The starting design is a 77-residue minibinder modelled against a transferrin-binding protein B barrel domain-containing protein from Pasteurellaceae, whose sequence here may represent a single domain. Every structure and binding outcome that follows comes from prediction, and none from measurement.

Target sequence: MKRTNVALAILISLGLAACSSGGGSSSPSNNQASTTDKSTEITAPTEPAKPTESATPTEPAKPAEPTTPTEPAKPVEAPKPATNDPLPQEETPYTKNFPSVGGGFIIPTEDKIKFASLTSQNSQLIQSLDVEGKSIPLSQPGIQSNNINIQDANRQLVVRKGENTLISFVKQTDLTNQYLLTSGTNITKTMPTEGAVSYKGHSLNIYAKDNTGGIDSLVEGSAEFVADFNQKTLTGTVSAATDNDFIPVAIKASITNNTFTGSSNGVSVQGGFFGKNAEELIGDYTRTEQSLKQQNAIGVFQAKQTK

Starting binder: LKKKVPVVYKGIPILLDIKGKGRESVVINIDVNTADEKEKAAVMSFLQAVLDEAGKLFERVKLLITYKDGARQSFEN

Computed backbone of the complex, before any changes:
């Protein structure tokens, strides 16, 4: 009894043929579609070794028991105001000299949100998150997918993965913090020097809904950018078309070497480029827009060049 | 394409509700009638096979899974 044989037999026999009228074919009828008993045990994840050593996230806390309750969390009080600090290259997690770097946010239940900094000596994209003495897989054992959402009574995991980059959200009842993270490998060493290139990808956002002032839940969205390598600018929008209440976030940043930073209209952003020819980018933003007070937000984004 | 497909996989009742658009994309809503974690793990190989086979027919495949206890998952190719 092979798992694939059963699923294939079911799909073919029940008439995906209409949908594949051009496809033709192959009923894998000759497969052994029997369902033996077994199965499938979960050996599934062949797991990853431990990829990451996160020295940081910047501050793994330890105490407390995780609680399920709400997260009453307030919307981001941005750990840094968008305009108070200069944006020096040496202070972002994306400028660190490691084979893999990443950033984003550590979100404690009853404390201020903190910036995360992730590094790995392994040049492969991380496959797990090591926090609070636990190794949290950034995949679902038994299935291969770059775009994963899992939510049950004990956890929420969201992953958006590219060739060299990922963004993720991790929340579990046995963790004291939530984690909204970026990670990238194959940091671009030779940047394009001219031209304008479009990028499209995904975002993961947490924003304060109006009257509550608290962070309600994760909002999945998209991200679109143009990198102008002549002017050394990155401009774009983070949005969530399936959430009418999420106000799109305007991103404006300056590119320095293989990273970018910027602040504009209450939005602070930082990130970097990945791949041999800057094929992918990741970054994080905070928004403390006062005219949109009910919509303070944090988020992470991942995008790739469009063709 | 719209089609509902009931299945029993390893004794677990599953309903696929398939909604495709041309050859470009398909969304398959999958109701898996279990709350047992061992059974949820056992279903992953079935979900992988659905993802693989639908990926032969459509450029973009999205599986949306709901379990008996309200747990939810989604996977894309």

The binder meets the target in three places. Its fifth strand pairs with the target strand N146–D152, with binder R72, S74 and E76 making backbone hydrogen bonds to target Q151, N149 and N147. Binder M44, Q48, L51 and F75 gather around the preceding target loop, Q140–S145. Finally, the binder's helix and first strand lean on the target's N-terminal helix at R3, V6, A7, I10 and L11. Each new design is compared with the baseline, the best design up to that point.

From what the model says, L57W+S74H likely diminishes binding. In the binder's helix, neither L57 nor W57 holds a steady contact. On the pairing strand, H74 keeps the serine's backbone bond to target N149 and also rests against that residue. The binder adopts a different pose, perhaps to accommodate the larger rings, but the local contacts do not explain the loss.

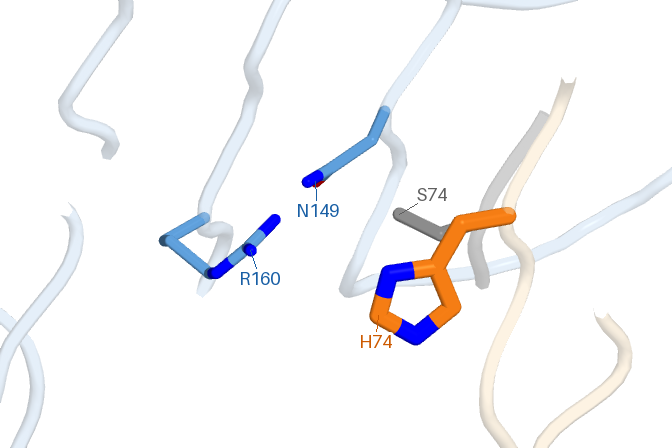
S74H beside target N149 and R160, with the old side chain in gray, the new one in orange and target residues in blue. Each close-up shows one of several predicted models, with close polar atoms joined by dashes; the description keeps to bonds found in a majority of the models.

The K3N+Q48Y+E76D variant is predicted to bind the target far worse, and no reliable complex emerges. Binder K3 has no steady contact to lose, but Q48 lies against target I143 and hydrogen-bonds to the Q144 backbone, while E76 bonds to target S145 and N147. A bulky tyrosine may fit the loop poorly, and aspartate is less inclined than glutamate to form a strand. The blame cannot be divided.

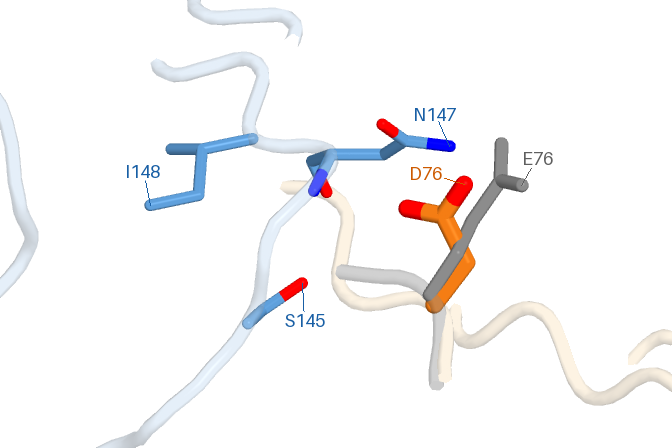
E76D with target S145, N147 and I148, the variant laid onto the baseline pose.

In a word, the prediction for Q48E+Q73S is neutral, and the baseline stays. Binder E48 keeps the glutamine's contacts with target I143 and the Q144 backbone, which suggests that a polar side chain of the same shape can serve. The small S73 still touches target I150, and in the shifted pose binder F75 reaches I150 too.

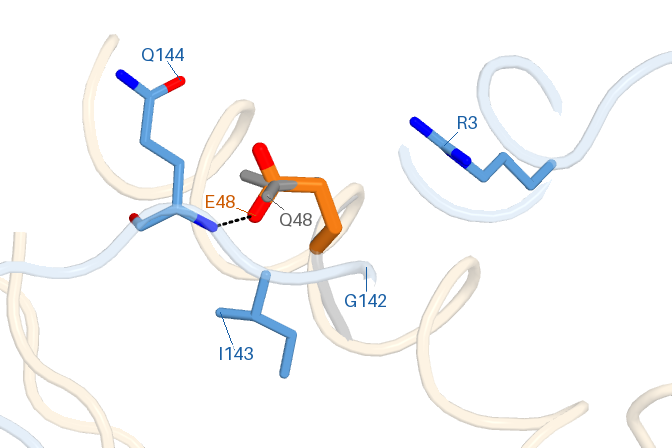
Q48E with target R3, G142, I143 and Q144, the old binder laid onto the new pose.

Compared with the baseline, L1F+S45P+A49L produces equivalent predicted binding. Binder position 1 makes no steady contact with either side chain. Within the binder's helix, P45 gives up the serine's contact with target R3 and only grazes G142, while L49 loses the alanine's contact with target A7. Since the pose changes at no net cost, these original contacts appear dispensable.

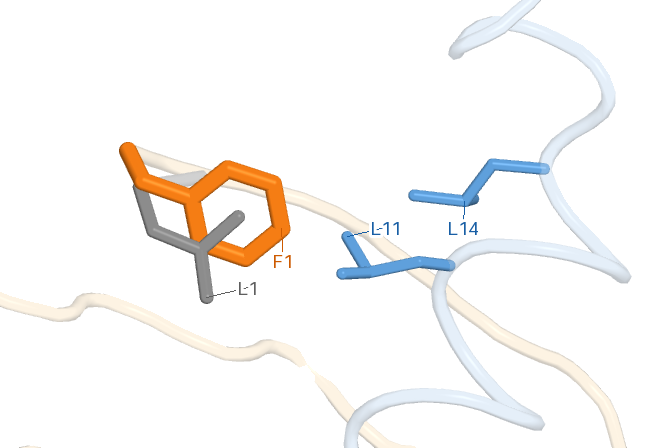
L1F with target L11 and L14, the old binder laid onto the new pose.

As a variant of the baseline, A71K+R72Q+E76T is expected to be a much weaker binder, and the model cannot place it with confidence. All three mutations fall on the pairing strand, where A71 touches target D152, R72 pairs with Q151 and E76 pairs with N147. Backbone bonds can in principle survive a change of side chain, so the cause may lie in how the strand is presented. No single mutation can be held responsible.

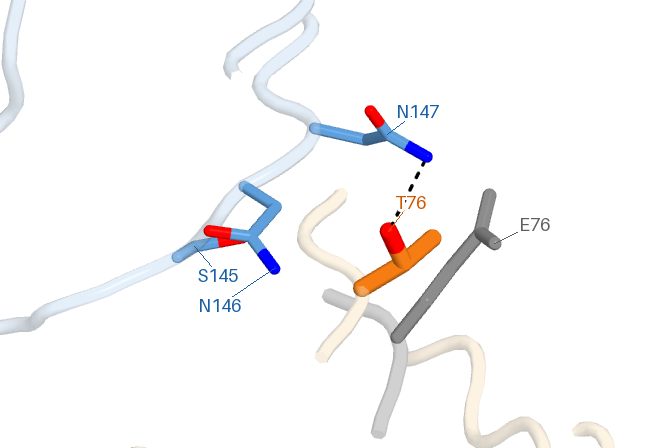
E76T with target S145, N146 and N147.

The model suggests that L57V+E76R has little effect on binding, so neither mutation is kept. Binder V57 reaches target L14, and the shifted pose adds contacts with target V6, I10 and S13. R76 loses the glutamate's side-chain hydrogen bond to target N147 but retains the backbone bonds to S145 and N147. That the charge can be reversed suggests that this position works mainly through its backbone.

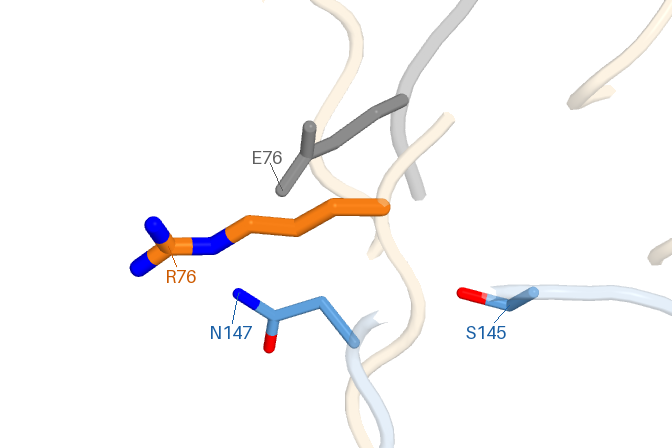
E76R with target S145 and N147.

The A41W+E76S variant is computed to bind about as well as the baseline, and is also set aside. Binder W41 extends from the helix to target P141, which alanine does not reach. S76 no longer lies against target N147 but preserves the glutamate's hydrogen bonds, and binder N77 adds a backbone bond to N147 as the pose shifts. Side-chain length at position 76 evidently need not be conserved.

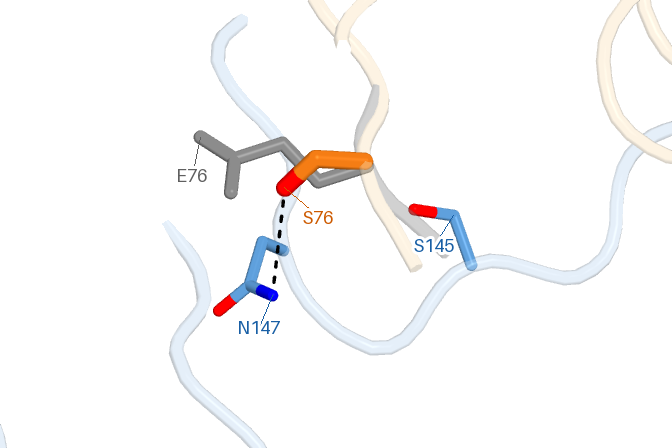
E76S with target S145 and N147, the old binder laid onto the new pose.

For S45K+E53K+F58A, the predicted verdict is neutral. Binder K45 leaves target R3 and only brushes G142, while K53 lies against target S13 and L14 in place of the glutamate's L11. Neither F58 nor A58 has a steady contact. The binder takes a different pose, apparently trading one arrangement on the target helix for another of similar worth, and the baseline is unchanged.

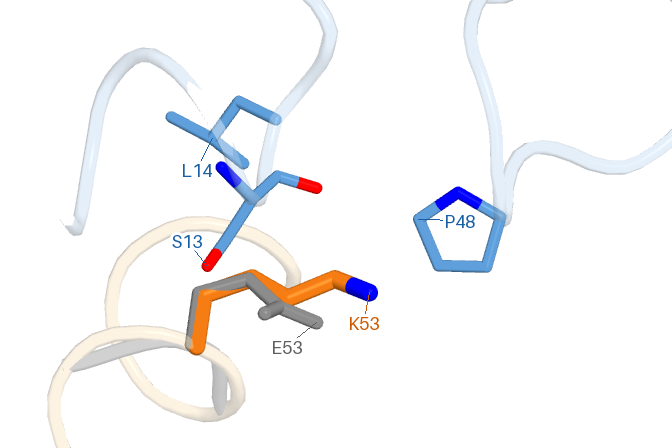
E53K with target S13, L14 and P48, the old binder laid onto the new pose.

Set against the baseline, I18T+A49E+T66K gives tighter predicted binding, and all three mutations are carried forward. In the binder's second strand, I18 has no steady contact, whereas T18 hydrogen-bonds to both the side chain and backbone of target S13 and rests on L14. Threonine keeps the branched shape that suits a strand and adds a hydroxyl, a sensible match for a serine beside a leucine. In this new pose, binder E49 touches target V6 where alanine touched A7, and position 66 remains out of contact. T18 is the most plausible contributor, though it is not tested alone.

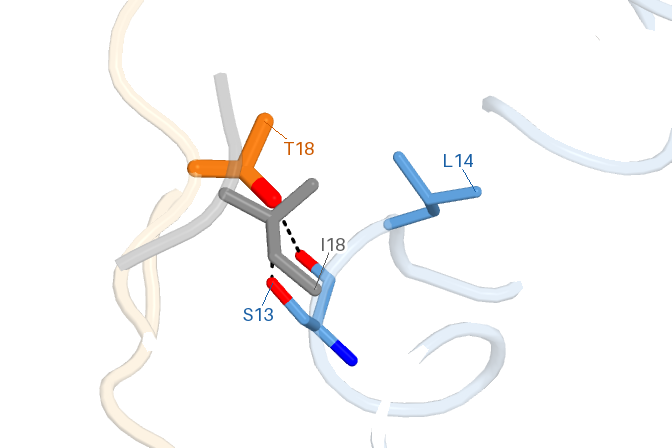
I18T with target S13 and L14, the old binder laid onto the new pose.

T18I+Q73E is predicted to be a weaker binder than this new baseline. The restored isoleucine still touches target L14, but the hydrogen bonds to S13 disappear. As the pose shifts, binder V5 loses target A9 and I12, and binder K21 loses its bond to the L14 backbone, although E49 gains target A7. This fits a role for the threonine hydroxyl. However, binder E73, which still touches target I150, may share the blame.

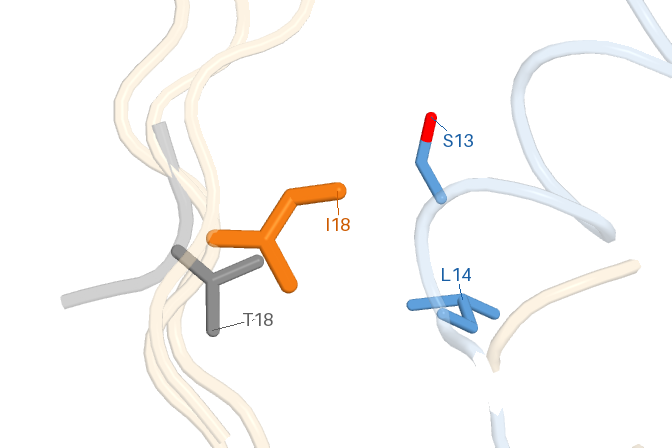
T18I with target S13 and L14, the old binder laid onto the new pose.

According to the model, K66L+Q73E likely weakens binding. Binder position 66 stays clear of the target and E73 keeps the contact with target I150, so the contacts offer no explanation beyond a shifted pose. Q73E now appears in two weaker designs, whereas serine was tolerated there. A negative charge may be unwelcome beside the nonpolar I150 and near target D152, though each design carries a second mutation.

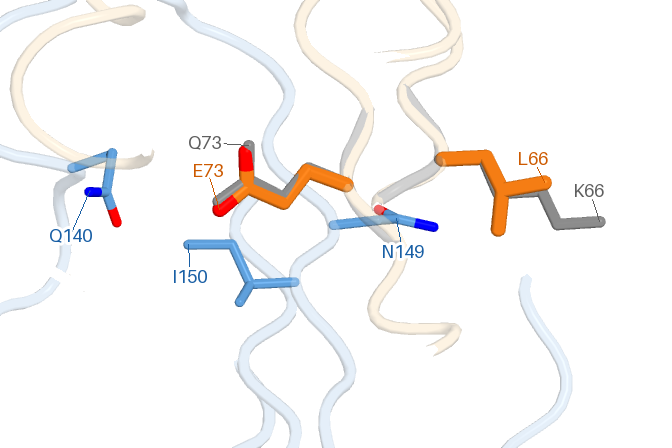
Q73E and K66L with target Q140, N149 and I150, the old binder laid onto the new pose.

The A54R+F75D variant is expected to bind far worse, with no dependable placement on the target. Binder A54 only skims target I10, but F75 nestles among target Q140, I143, S145 and I148, where loop meets strand. Aspartate removes the ring and puts a charge beside two isoleucines, the likeliest cause of the loss. A long arginine at position 54 could also crowd the target helix.

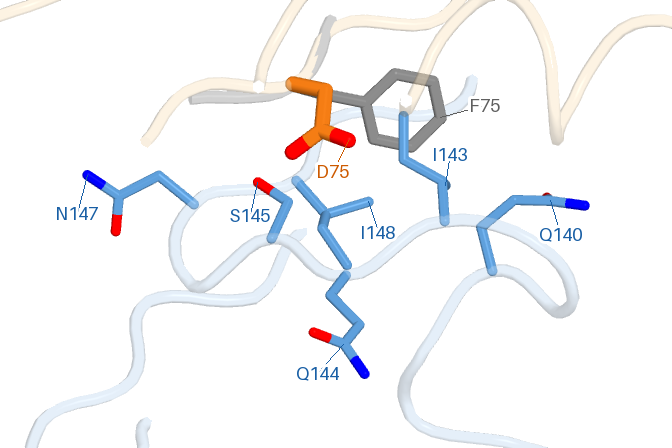
F75D with target Q140, I143, Q144, S145, N147 and I148, the variant laid onto the baseline pose.

Summed up briefly, K21E+A71K is far worse in the prediction. Binder K21 donates a hydrogen bond to the backbone of target L14; glutamate cannot do so and makes only glancing contact. Binder K71 touches target D152 as alanine does, but forms no salt bridge despite the opposite charges. Both designs containing A71K fare much worse, which makes it suspect without isolating its effect.

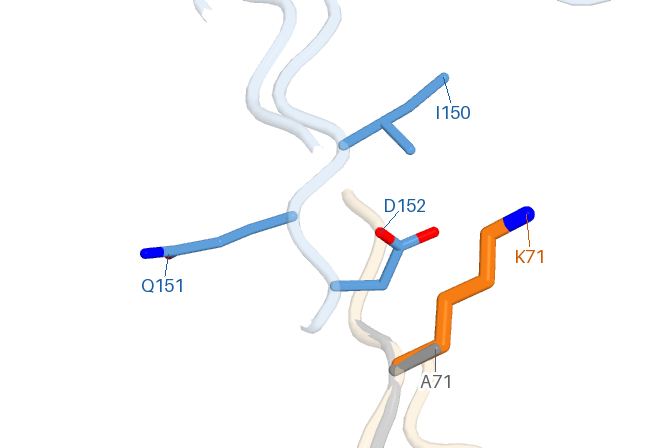
A71K with target I150, Q151 and D152, the old binder laid onto the new pose.

Relative to the baseline, L51K+K68N produces tighter modelled binding, and both mutations are retained. Binder L51 touches only target I143. K51 keeps that contact, extends to S145 and hydrogen-bonds to the Q144 backbone. Lysine seems suited to this loop because its hydrocarbon stem can cover the isoleucine while its amine reaches a carbonyl. Position 68 has no steady contact before or after, so K51 is the likelier contributor.

The pose also shifts. Binder N77 gains a backbone bond to target N147, and T18 settles against target S13 while losing one bond to its backbone. Binder M44 leaves target I143, and K21 loses its bond to target L14, which is therefore apparently not essential.

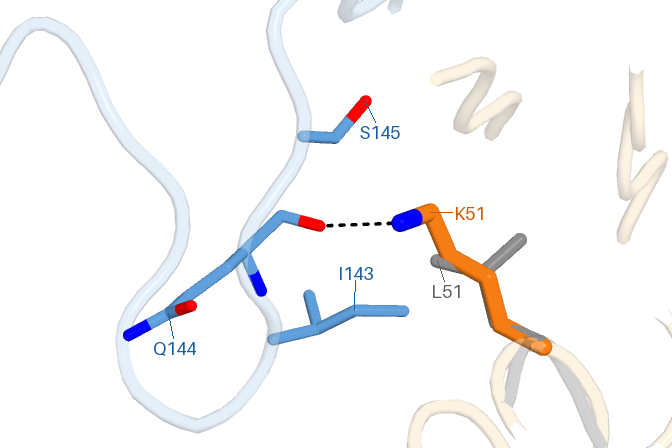
L51K with target I143, Q144 and S145, the old binder laid onto the new pose.

Built on that baseline, V8L+L63N is predicted to be a much weaker binder, and its position on the target becomes uncertain. Binder V8 only fringes target T43 and A44, and L63 scarcely reaches target I143, so lost contacts explain little. Both sit in binder strands, and replacing a nonpolar leucine with asparagine may unsettle the fold that supports the interface.

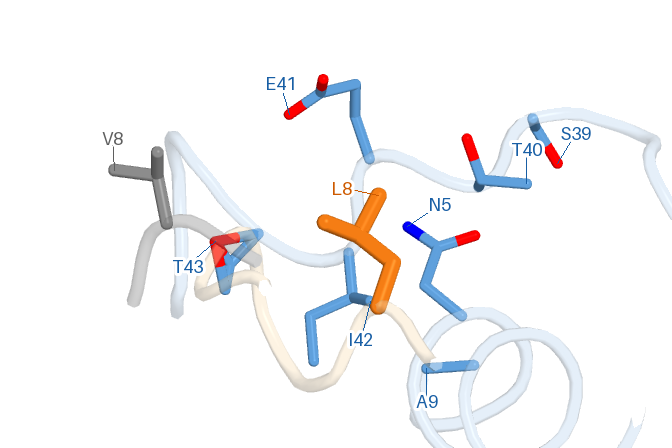
V8L with target N5, A9, S39, T40, E41, I42 and T43, the variant laid onto the baseline pose.

The model indicates that Y9H+F58W+N77W likely reduces binding. Binder position 9 has no steady contact either way, and W58 adds target I10 to the phenylalanine's contact with L14. W77 gives up the backbone bond to target N147, spreads over I143, Q144 and S145, and bonds to the Q144 backbone. Meanwhile binder K51 loses its own bond to Q144, and V50 and E53 leave target I10, despite small gains elsewhere. The tryptophans may be displacing useful contacts as they make their own.

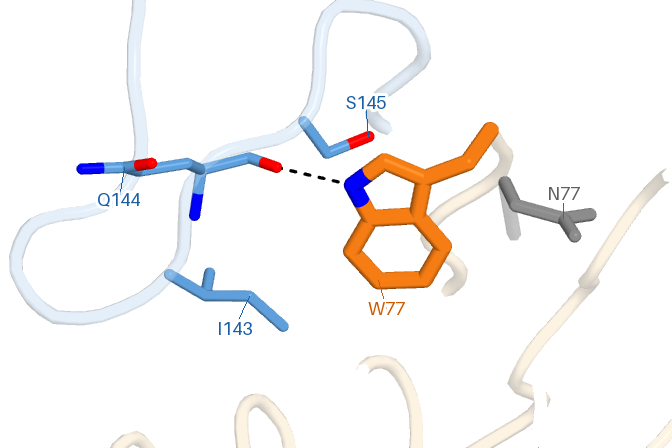
N77W with target I143, Q144 and S145.

The best design overall is the starting binder with I18T+A49E+L51K+T66K+K68N. Its predicted binding is far better than that of the start, and its modelled interface is confident.

Final binder: LKKKVPVVYKGIPILLDTKGKGRESVVINIDVNTADEKEKAAVMSFLQEVKDEAGKLFERVKLLIKYNDGARQSFEN

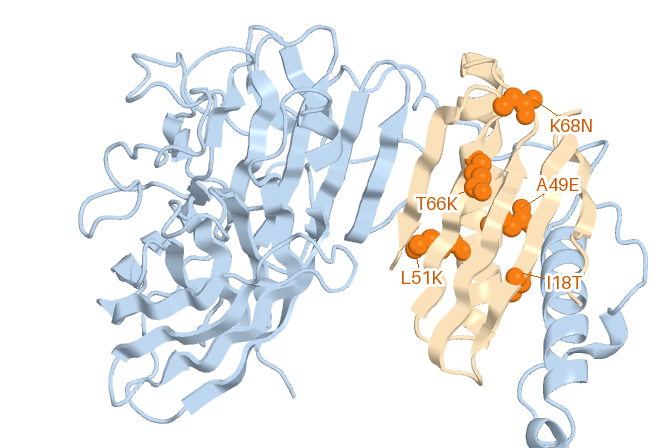
The final complex, with the target in pale blue, the binder in pale orange and side chains that differ from the start as orange spheres.

The predictions favor a binder that pairs its strand with target N146–D152 through the backbones of positions 72, 74 and 76. Position 76 accepts glutamate, arginine or serine, while the better designs keep alanine at 71, serine at 74 and an uncharged residue at 73. At the target loop, they favor an aromatic F75 against I143 and I148, M44 over Q140 and G142, and side chains that combine a hydrocarbon stem with a polar tip: glutamine or glutamate at 48 and lysine at 51. Along the target helix, the preferred arrangement sets the small hydroxyl-bearing T18 at S13, with nonpolar binder residues V5, F46, V50, L57 and F58 covering the stretch from target V6 to L14.

The predictions argue against negative charge at binder positions 21, 73 and 75, lysine at 71, a polar residue at 63, and bulky rings added around the target loop at 48 or 77. Each of these cautions is an inference from mutations made in combination.